The target, a possible N-acylneuraminate cytidylyltransferase from Pasteurellaceae: MLTDQDIFNRYQVKKAEFEKQADITLVGHSLFDMWSDISPEIQLRGKRVANLGISGVSARQYLDVIIKPQLINYLGKKVFIFLGVNDIVKEPEYSHAKVLDWICDIWQALVKISPESEFFLLEATPVNNIATTDNSSIMALNDYLRENCPERLTFIDTWQDFVGKDGKLDLTLCTDGLHFNRKGYEVLTRKLTQYL

The starting nanobody, numbered sequentially rather than by an antibody scheme: QLQLVESGGGLVQAGGSLRLSCTASGSKSPMGWFRQGPGKEREFVASISWSGSSTYYVDSVKGRFTISRDNAKNTLYLQMNSLKSEDTAVYYCAANSSEDYNGPLHWGKGTRVTVSS

This is the structural model for those sequences.
Amino acid sequence: MLTDQDIFNRYQVKKAEFEKQADITLVGHSLFDMWSDISPEIQLRGKRVANLGISGVSARQYLDVIIKPQLINYLGKKVFIFLGVNDIVKEPEYSHAKVLDWICDIWQALVKISPESEFFLLEATPVNNIATTDNSSIMALNDYLRENCPERLTFIDTWQDFVGKDGKLDLTLCTDGLHFNRKGYEVLTRKLTQYL
Amino acid sequence: QLQLVESGGGLVQAGGSLRLSCTASGSKSPMGWFRQGPGKEREFVASISWSGSSTYYVDSVKGRFTISRDNAKNTLYLQMNSLKSEDTAVYYCAANSSEDYNGPLHWGKGTRVTVSS
Repeated sequence: MLTDQDIFNRYQVKKAEFEKQADITLVGHSLFDMWSDISPEIQLRGKRVANLGISGVSARQYLDVIIKPQLINYLGKKVFIFLGVNDIVKEPEYSHAKVLDWICDIWQALVKISPESEFFLLEATPVNNIATTDNSSIMALNDYLRENCPERLTFIDTWQDFVGKDGKLDLTLCTDGLHFNRKGYEVLTRKLTQYL
Repeated sequence: QLQLVESGGGLVQAGGSLRLSCTASGSKSPMGWFRQGPGKEREFVASISWSGSSTYYVDSVKGRFTISRDNAKNTLYLQMNSLKSEDTAVYYCAANSSEDYNGPLHWGKGTRVTVSS
């Protein structure tokens, strides 16, 4: 499991991306971070993207390691947040309310950096045959976050775009039952583009 | 497993230049250079995106050091010009592996750079 120091070391090798001025900012974990492994220069409807995702990060870690030390200095006009799922298995203090508190603290800090930006929270996506995390736990977190997000943090439903006929992550969209392949990122692109 | 091997270190006079290389076994991630001077903590020096289009440098090396990469050769470079005695350190390359997303950052063994007056 990644420690806070491991997360900070990952941030350090991504400092160039954290200093990038772009139209769109992605704040999140592996599902954002690994997009850059498939698309080195992400663009959404021709707009530049800064990918501030850190693989393996929980919302608590993003808050403590990245946000509280003020390591984000630039934000695009559209900011997408994709955090919470790793907290289910990684954080001893995990509860739906704790994840909401951590995400809201992140969001409030980002609003202070760029008050004119629009902020979105992505619903956690389904999994398929993952030993450590199941879809019922993810759905319970999603339901809580959807019902309790602040008005100015827009919740984006994603589940139906990624779920297959068996009620699990569509295997044509992923490499391992969790992480997206190129087709999965095409689906994500279409979804995010709706909010541009 | 991602393997990182640095080379190109050596002894050089102040004002001189060196080029460090780091051969990676198939990383498609951002990479960076760190250094550890005598009796000091390891510190960040420079990073580069996978595409090579975005770079970042700590202030103490801006204008003197250039990070680059050749993805066809899986090699990361650090061109160090106008070297100063405070640049004396063991230089490490580091990378994430997309296939080892739950593991810690991968580090090379380091290459020693000594800048004499």

The site centers on a target helix carrying Arg10, Val13, Lys15 and Ala16. Other target residues nearby include the acidic Asp6, Asp37 and Glu41, along with Leu2, Met34, Pro40 and His179. All structures and outcomes here are computed, and none has been confirmed by experiment.

Binder Pro30 rests against target Val13 and Lys14, and binder Tyr56 against target Lys15, Ala16 and Glu19. Does Pro30Gly with Tyr56Arg improve binding, or is it a liability?

Prediction: It's a large liability. No reliable pose emerges. Removing both rings plausibly costs packing along the helix, though their effects cannot be separated.

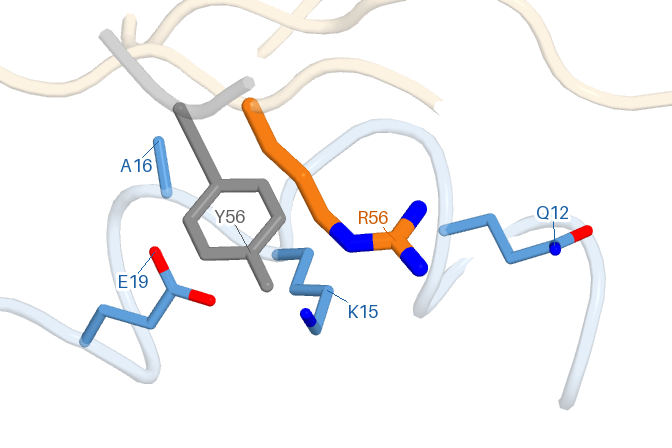
Tyr56Arg near target Gln12, Lys15, Ala16 and Glu19, with the old side chain gray, the new one orange and target residues blue. The close-ups each come from a single predicted structure, whose polar contacts are dashed; only those that persist from model to model count as bonds in the text.

Binder Glu99 has no steady contact, and binder Pro104 grazes target Leu2 and Asp6. What follows from Glu99Lys with Pro104Glu?

Prediction: Decline. Lys99 finds no partner either, while Glu104 sits near target Asp6, suggesting repulsion between the two acids.

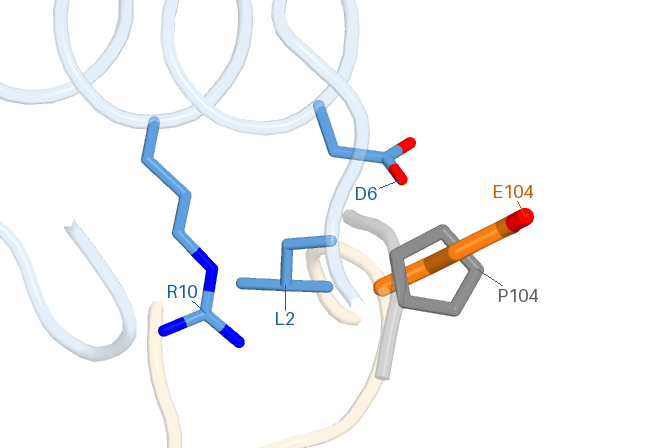
Pro104Glu near target Leu2, Asp6 and Arg10.

Binder Ser29 brushes target Asp37, and binder Asn96 hydrogen-bonds to target Arg10. Do Ser29Asn and Asn96Gln hurt or help?

Prediction: Neither, so the start stays best. Asn29 makes no steady contact. Gln96 lies against target Arg10 and hydrogen-bonds to target Asp33, perhaps an even trade.

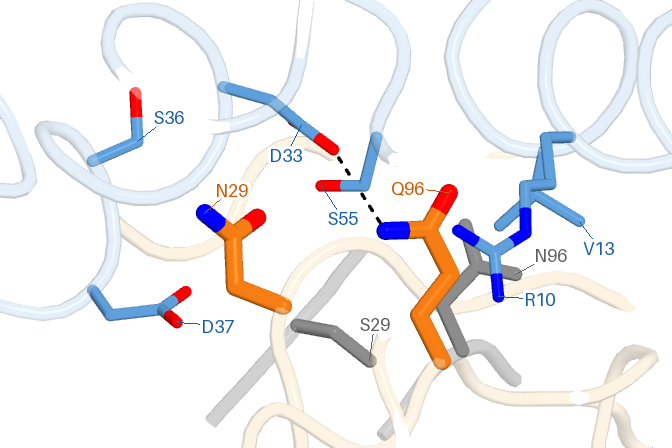
Asn96Gln and Ser29Asn with target Arg10, Asp33 and Asp37.

Binder Tyr101 meets target His179 and makes a backbone hydrogen bond to target Arg10. Is binding gained or reduced when Tyr101Glu accompanies Pro30Gly, at the contact with target Val13 and Lys14?

Prediction: Reduced. Gly30 only skims the helix, and Glu101 exchanges both partners for target Met34. These losses apparently outweigh a new backbone hydrogen bond from binder Ser29 to target Asp37.

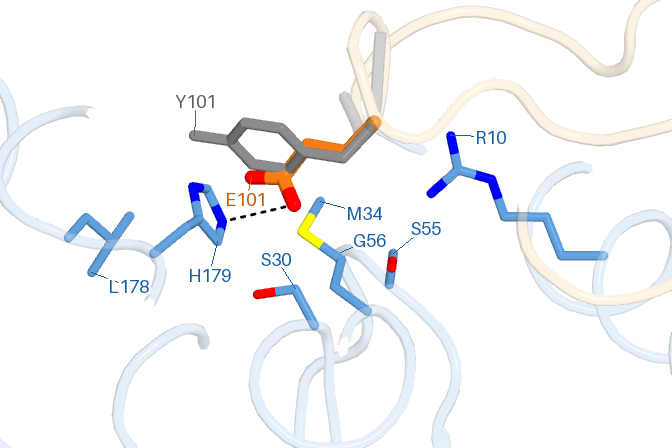
Tyr101Glu among target Arg10, Met34 and His179.

Binder Leu105 sits against target Asn9 and Val13, while binder Tyr101 engages target Arg10 and His179. With Tyr101Asn and Leu105Tyr, is binding up, down or flat?

Prediction: Down, sharply, with no dependable pose. Asparagine may be too small to replace the ring, or tyrosine too bulky for leucine's place.

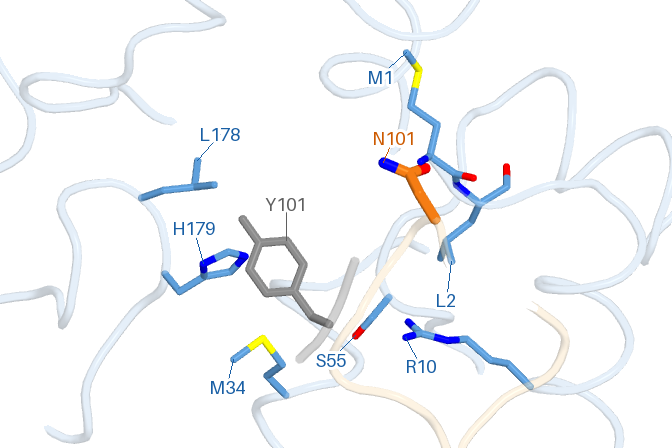
Tyr101Asn laid onto the earlier pose, near target Arg10, Met34 and His179.

Ser29Gly and Asn96Ala trim the side chains that brush target Asp37 and hydrogen-bond to target Arg10, respectively. Is the pair an improvement or a liability?

Prediction: An improvement, and this becomes the best design so far. Gly29 and Ala96 only lightly touch those same partners. The contacts don't explain the gain, but the Asn96 hydrogen bond appears dispensable.

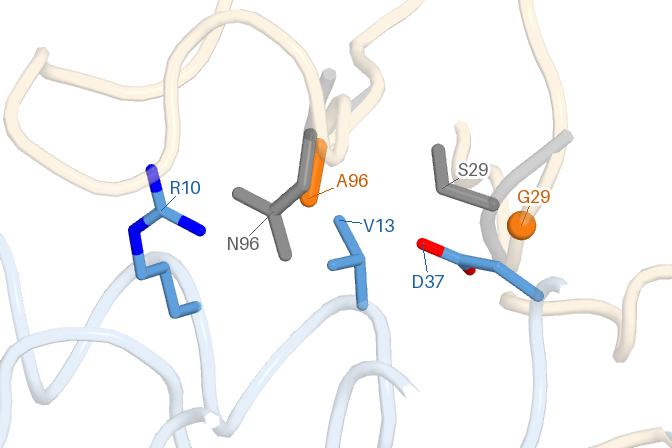
Asn96Ala and Ser29Gly with target Arg10, Val13 and Asp37.

Binder Ser51 hydrogen-bonds to target Glu41, and binder Pro104 grazes target Leu2 and Asp6. What is the consequence of Ser51Thr with Pro104Asp?

Prediction: A steep decline. Thr51 keeps the bond and adds packing, and binder Ser98 settles against target Asp37. Asp104 contacts target Leu2 but again puts negative charge beside target Asp6, the likelier cause.

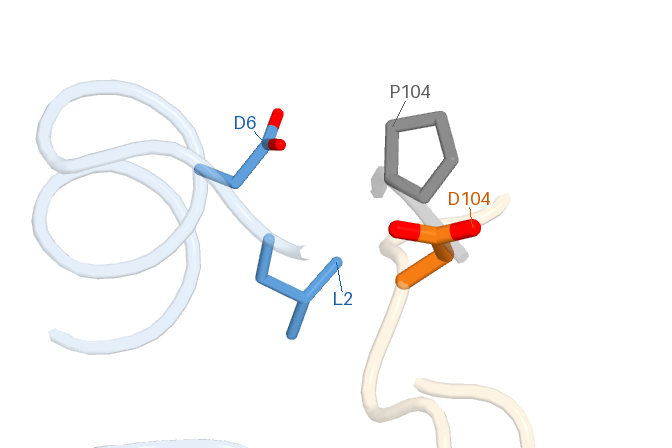
Pro104Asp beside target Leu2 and Asp6.

Binder Ser53 also hydrogen-bonds to target Glu41, while binder Pro30 leans on target Val13 and Lys14. Do Pro30Arg and Ser53Gly hurt or help?

Prediction: They hurt badly, and the binder cannot be placed reliably. A long, positive arginine may fit poorly beside target Lys14, though this variant isolates neither swap.

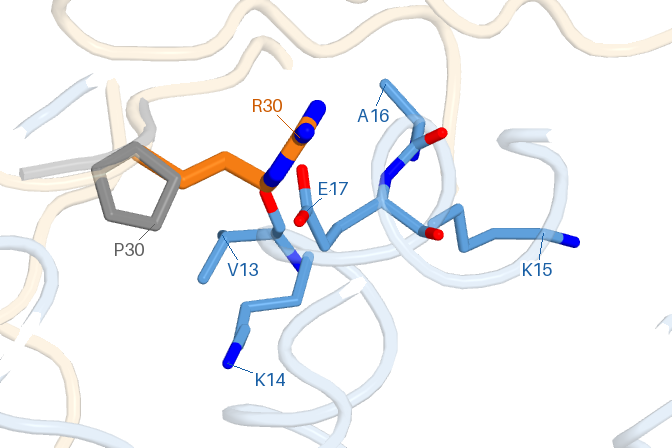
Pro30Arg laid onto the earlier pose, near target Val13, Lys14 and Glu17.

Binder Ser98 skims target Met34 and Asp37, and binder Ser51 bonds to target Glu41. Is binding gained or reduced with Ser51Gly and Ser98Gly?

Prediction: Reduced. Gly98 makes a backbone hydrogen bond to target Asp37, but Gly51 has no steady contact. Losing the hydroxyl at 51 probably costs more than the new bond returns.

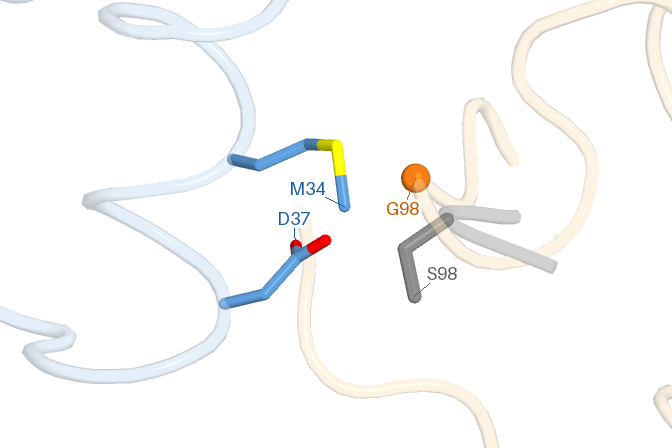
Ser98Gly beside target Met34 and Asp37.

Pro30Leu replaces the ring against target Val13 and Lys14, and Ser51Arg replaces a hydroxyl bonded to target Glu41. Does binding go up, go down or stay flat?

Prediction: Far down, with no trustworthy pose. Leucine is hydrophobic and arginine complements an acid, but both are larger than the residues they replace, so crowding is a plausible cause.

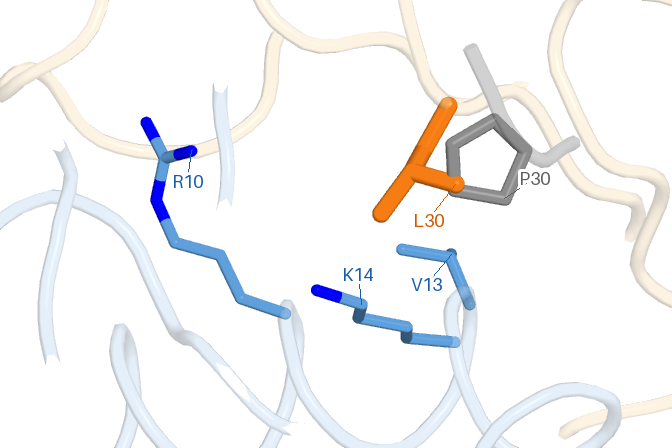
Pro30Leu near target Arg10, Val13 and Lys14.

Binder Ser47 nestles against target Val13. Does Ser47Gln, paired with Ser51Arg at the bond to target Glu41, improve binding or prove a liability?

Prediction: A severe liability, again without a reliable pose. Both variants containing Arg51 fare badly, which casts suspicion on it, although Gln47 could also crowd the helix.

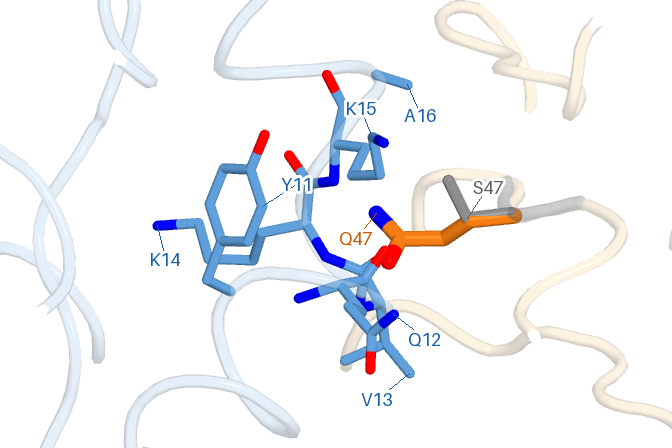
Ser47Gln laid onto the earlier pose, near target Gln12, Val13 and Ala16.

Binder Asn102 brushes target Leu2, and binder Ser53 bonds to target Glu41. What follows from Ser53Gly with Asn102Glu?

Prediction: Improvement. Both swaps join the best design so far. Gly53 loses steady contact, while Glu102 lightly touches target Leu2, Ser30, Gly56 and His179. Such faint contacts hardly explain the gain. Since Gly53 is tolerated here, Pro30Arg probably caused the earlier drop when the two were paired.

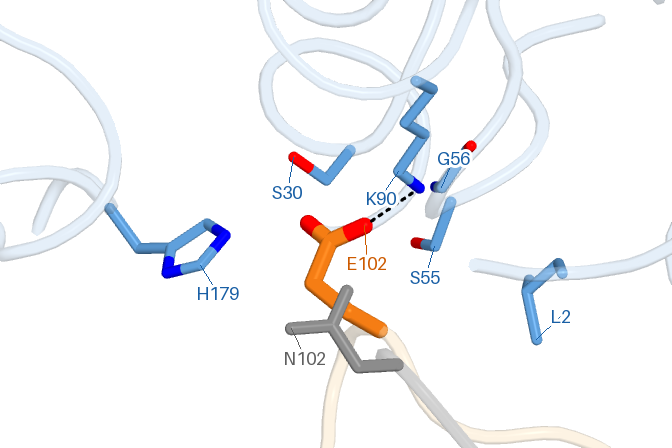
Asn102Glu among target Leu2, Ser30, Gly56, Lys90 and His179.

Binder Trp50 lies on target Pro40, and binder Pro104 now presses against target Leu2 and Asp6. Do Trp50Ala and Pro104Lys hurt or help?

Prediction: They help, and both carry forward. Ala50 fits against target Ser36 and Pro40, and Lys104 against target Leu2. Binder Ser47 gains a hydrogen bond to the backbone of target Ala16, binder Ser54 contacts that same alanine, and binder Ser98 bonds to target Asp37. Binder Gly103 loses its backbone bond to target Arg10. The smaller residue at 50 may let the binder settle closer, while lysine may suit the acidic surroundings of 104.

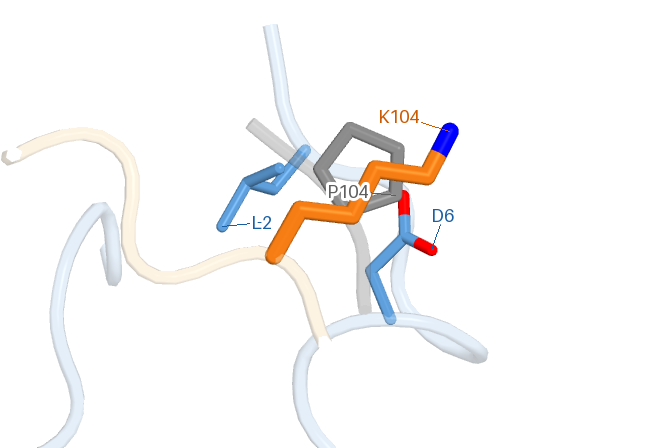
Pro104Lys beside target Leu2 and Asp6.

Binder Ser47 now engages target Val13 and Ala16, and binder Thr55 grazes the latter. Is binding gained or reduced with Ser47Met and Thr55Asn?

Prediction: Greatly reduced, and no convincing pose is found. Methionine cannot reproduce serine's hydrogen bond and probably needs more room than the helix allows, though Asn55 may contribute.

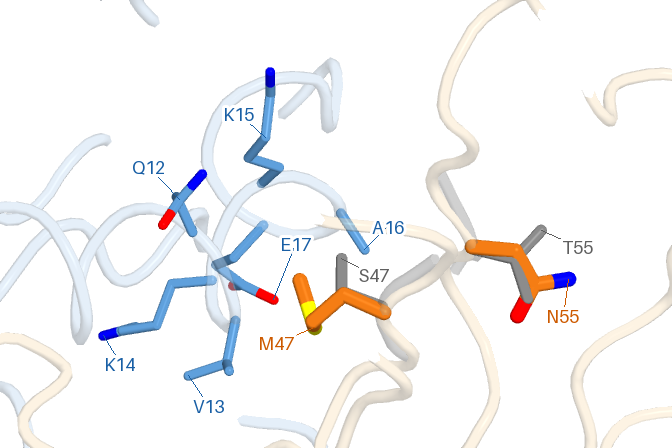
Ser47Met and Thr55Asn laid onto the earlier pose, near target Val13, Lys15 and Ala16.

Binder Ile48 skims target Val13 and Ala16, and binder Ala94 just reaches target Val13. With Ile48Glu and Ala94Val, is binding up, down or flat?

Prediction: Down, by a wide margin. Glu48 only brushes target Ala16, and binder Lys104 loses its packing with target Leu2. Yet Val94 presses on target Val13, and binder Ser51 and Ala96 add contacts with target Glu41 and Arg10, respectively. The contacts leave the drop unexplained; a charge at the formerly hydrophobic position 48 may disturb the nanobody's own packing.

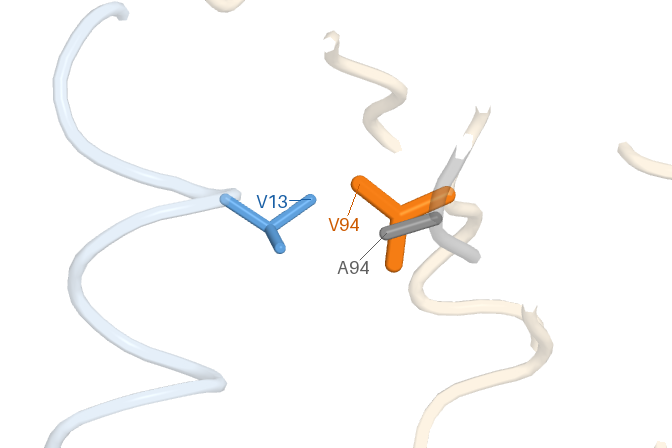
Ala94Val beside target Val13.

The best design overall carries Ser29Gly, Trp50Ala, Ser53Gly, Asn96Ala, Asn102Glu and Pro104Lys. Its interface is modelled confidently, and it is predicted to bind far better than the start.

Its sequence: QLQLVESGGGLVQAGGSLRLSCTASGSKGPMGWFRQGPGKEREFVASISASGGSTYYVDSVKGRFTISRDNAKNTLYLQMNSLKSEDTAVYYCAAASSEDYEGKLHWGKGTRVTVSS

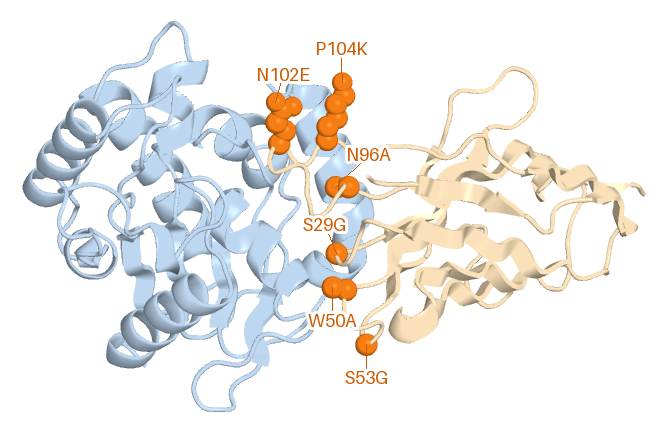
The final complex, with the target pale blue, the binder pale orange and side chains that differ from the start as orange spheres.

For this target, the predictions favor rings and hydrophobic side chains along the main helix: binder Pro30, Phe34, Phe44, Tyr56 and Leu105 cover the stretch from target Asn9 to Glu19. They also favor tyrosine at binder position 101, which contacts target Met34, Asp176 and His179 and hydrogen-bonds to target Thr175.

Small residues appear to suit the close approaches. Binder Ser47, Ser51 and Ser98 hydrogen-bond to target Ala16, Glu41 and Asp37, respectively. Binder Gly29 also bonds to that aspartate through its backbone, and binder Ala50 fits against target Pro40.

The predictions disfavor an acid at binder position 104, where lysine is accommodated near target Asp6. They also weigh against bulk at binder positions 47 or 51, replacing Pro30 or Tyr101, and combining Ile48Glu with Ala94Val. Because every variant pairs two swaps, each single-position preference remains an inference.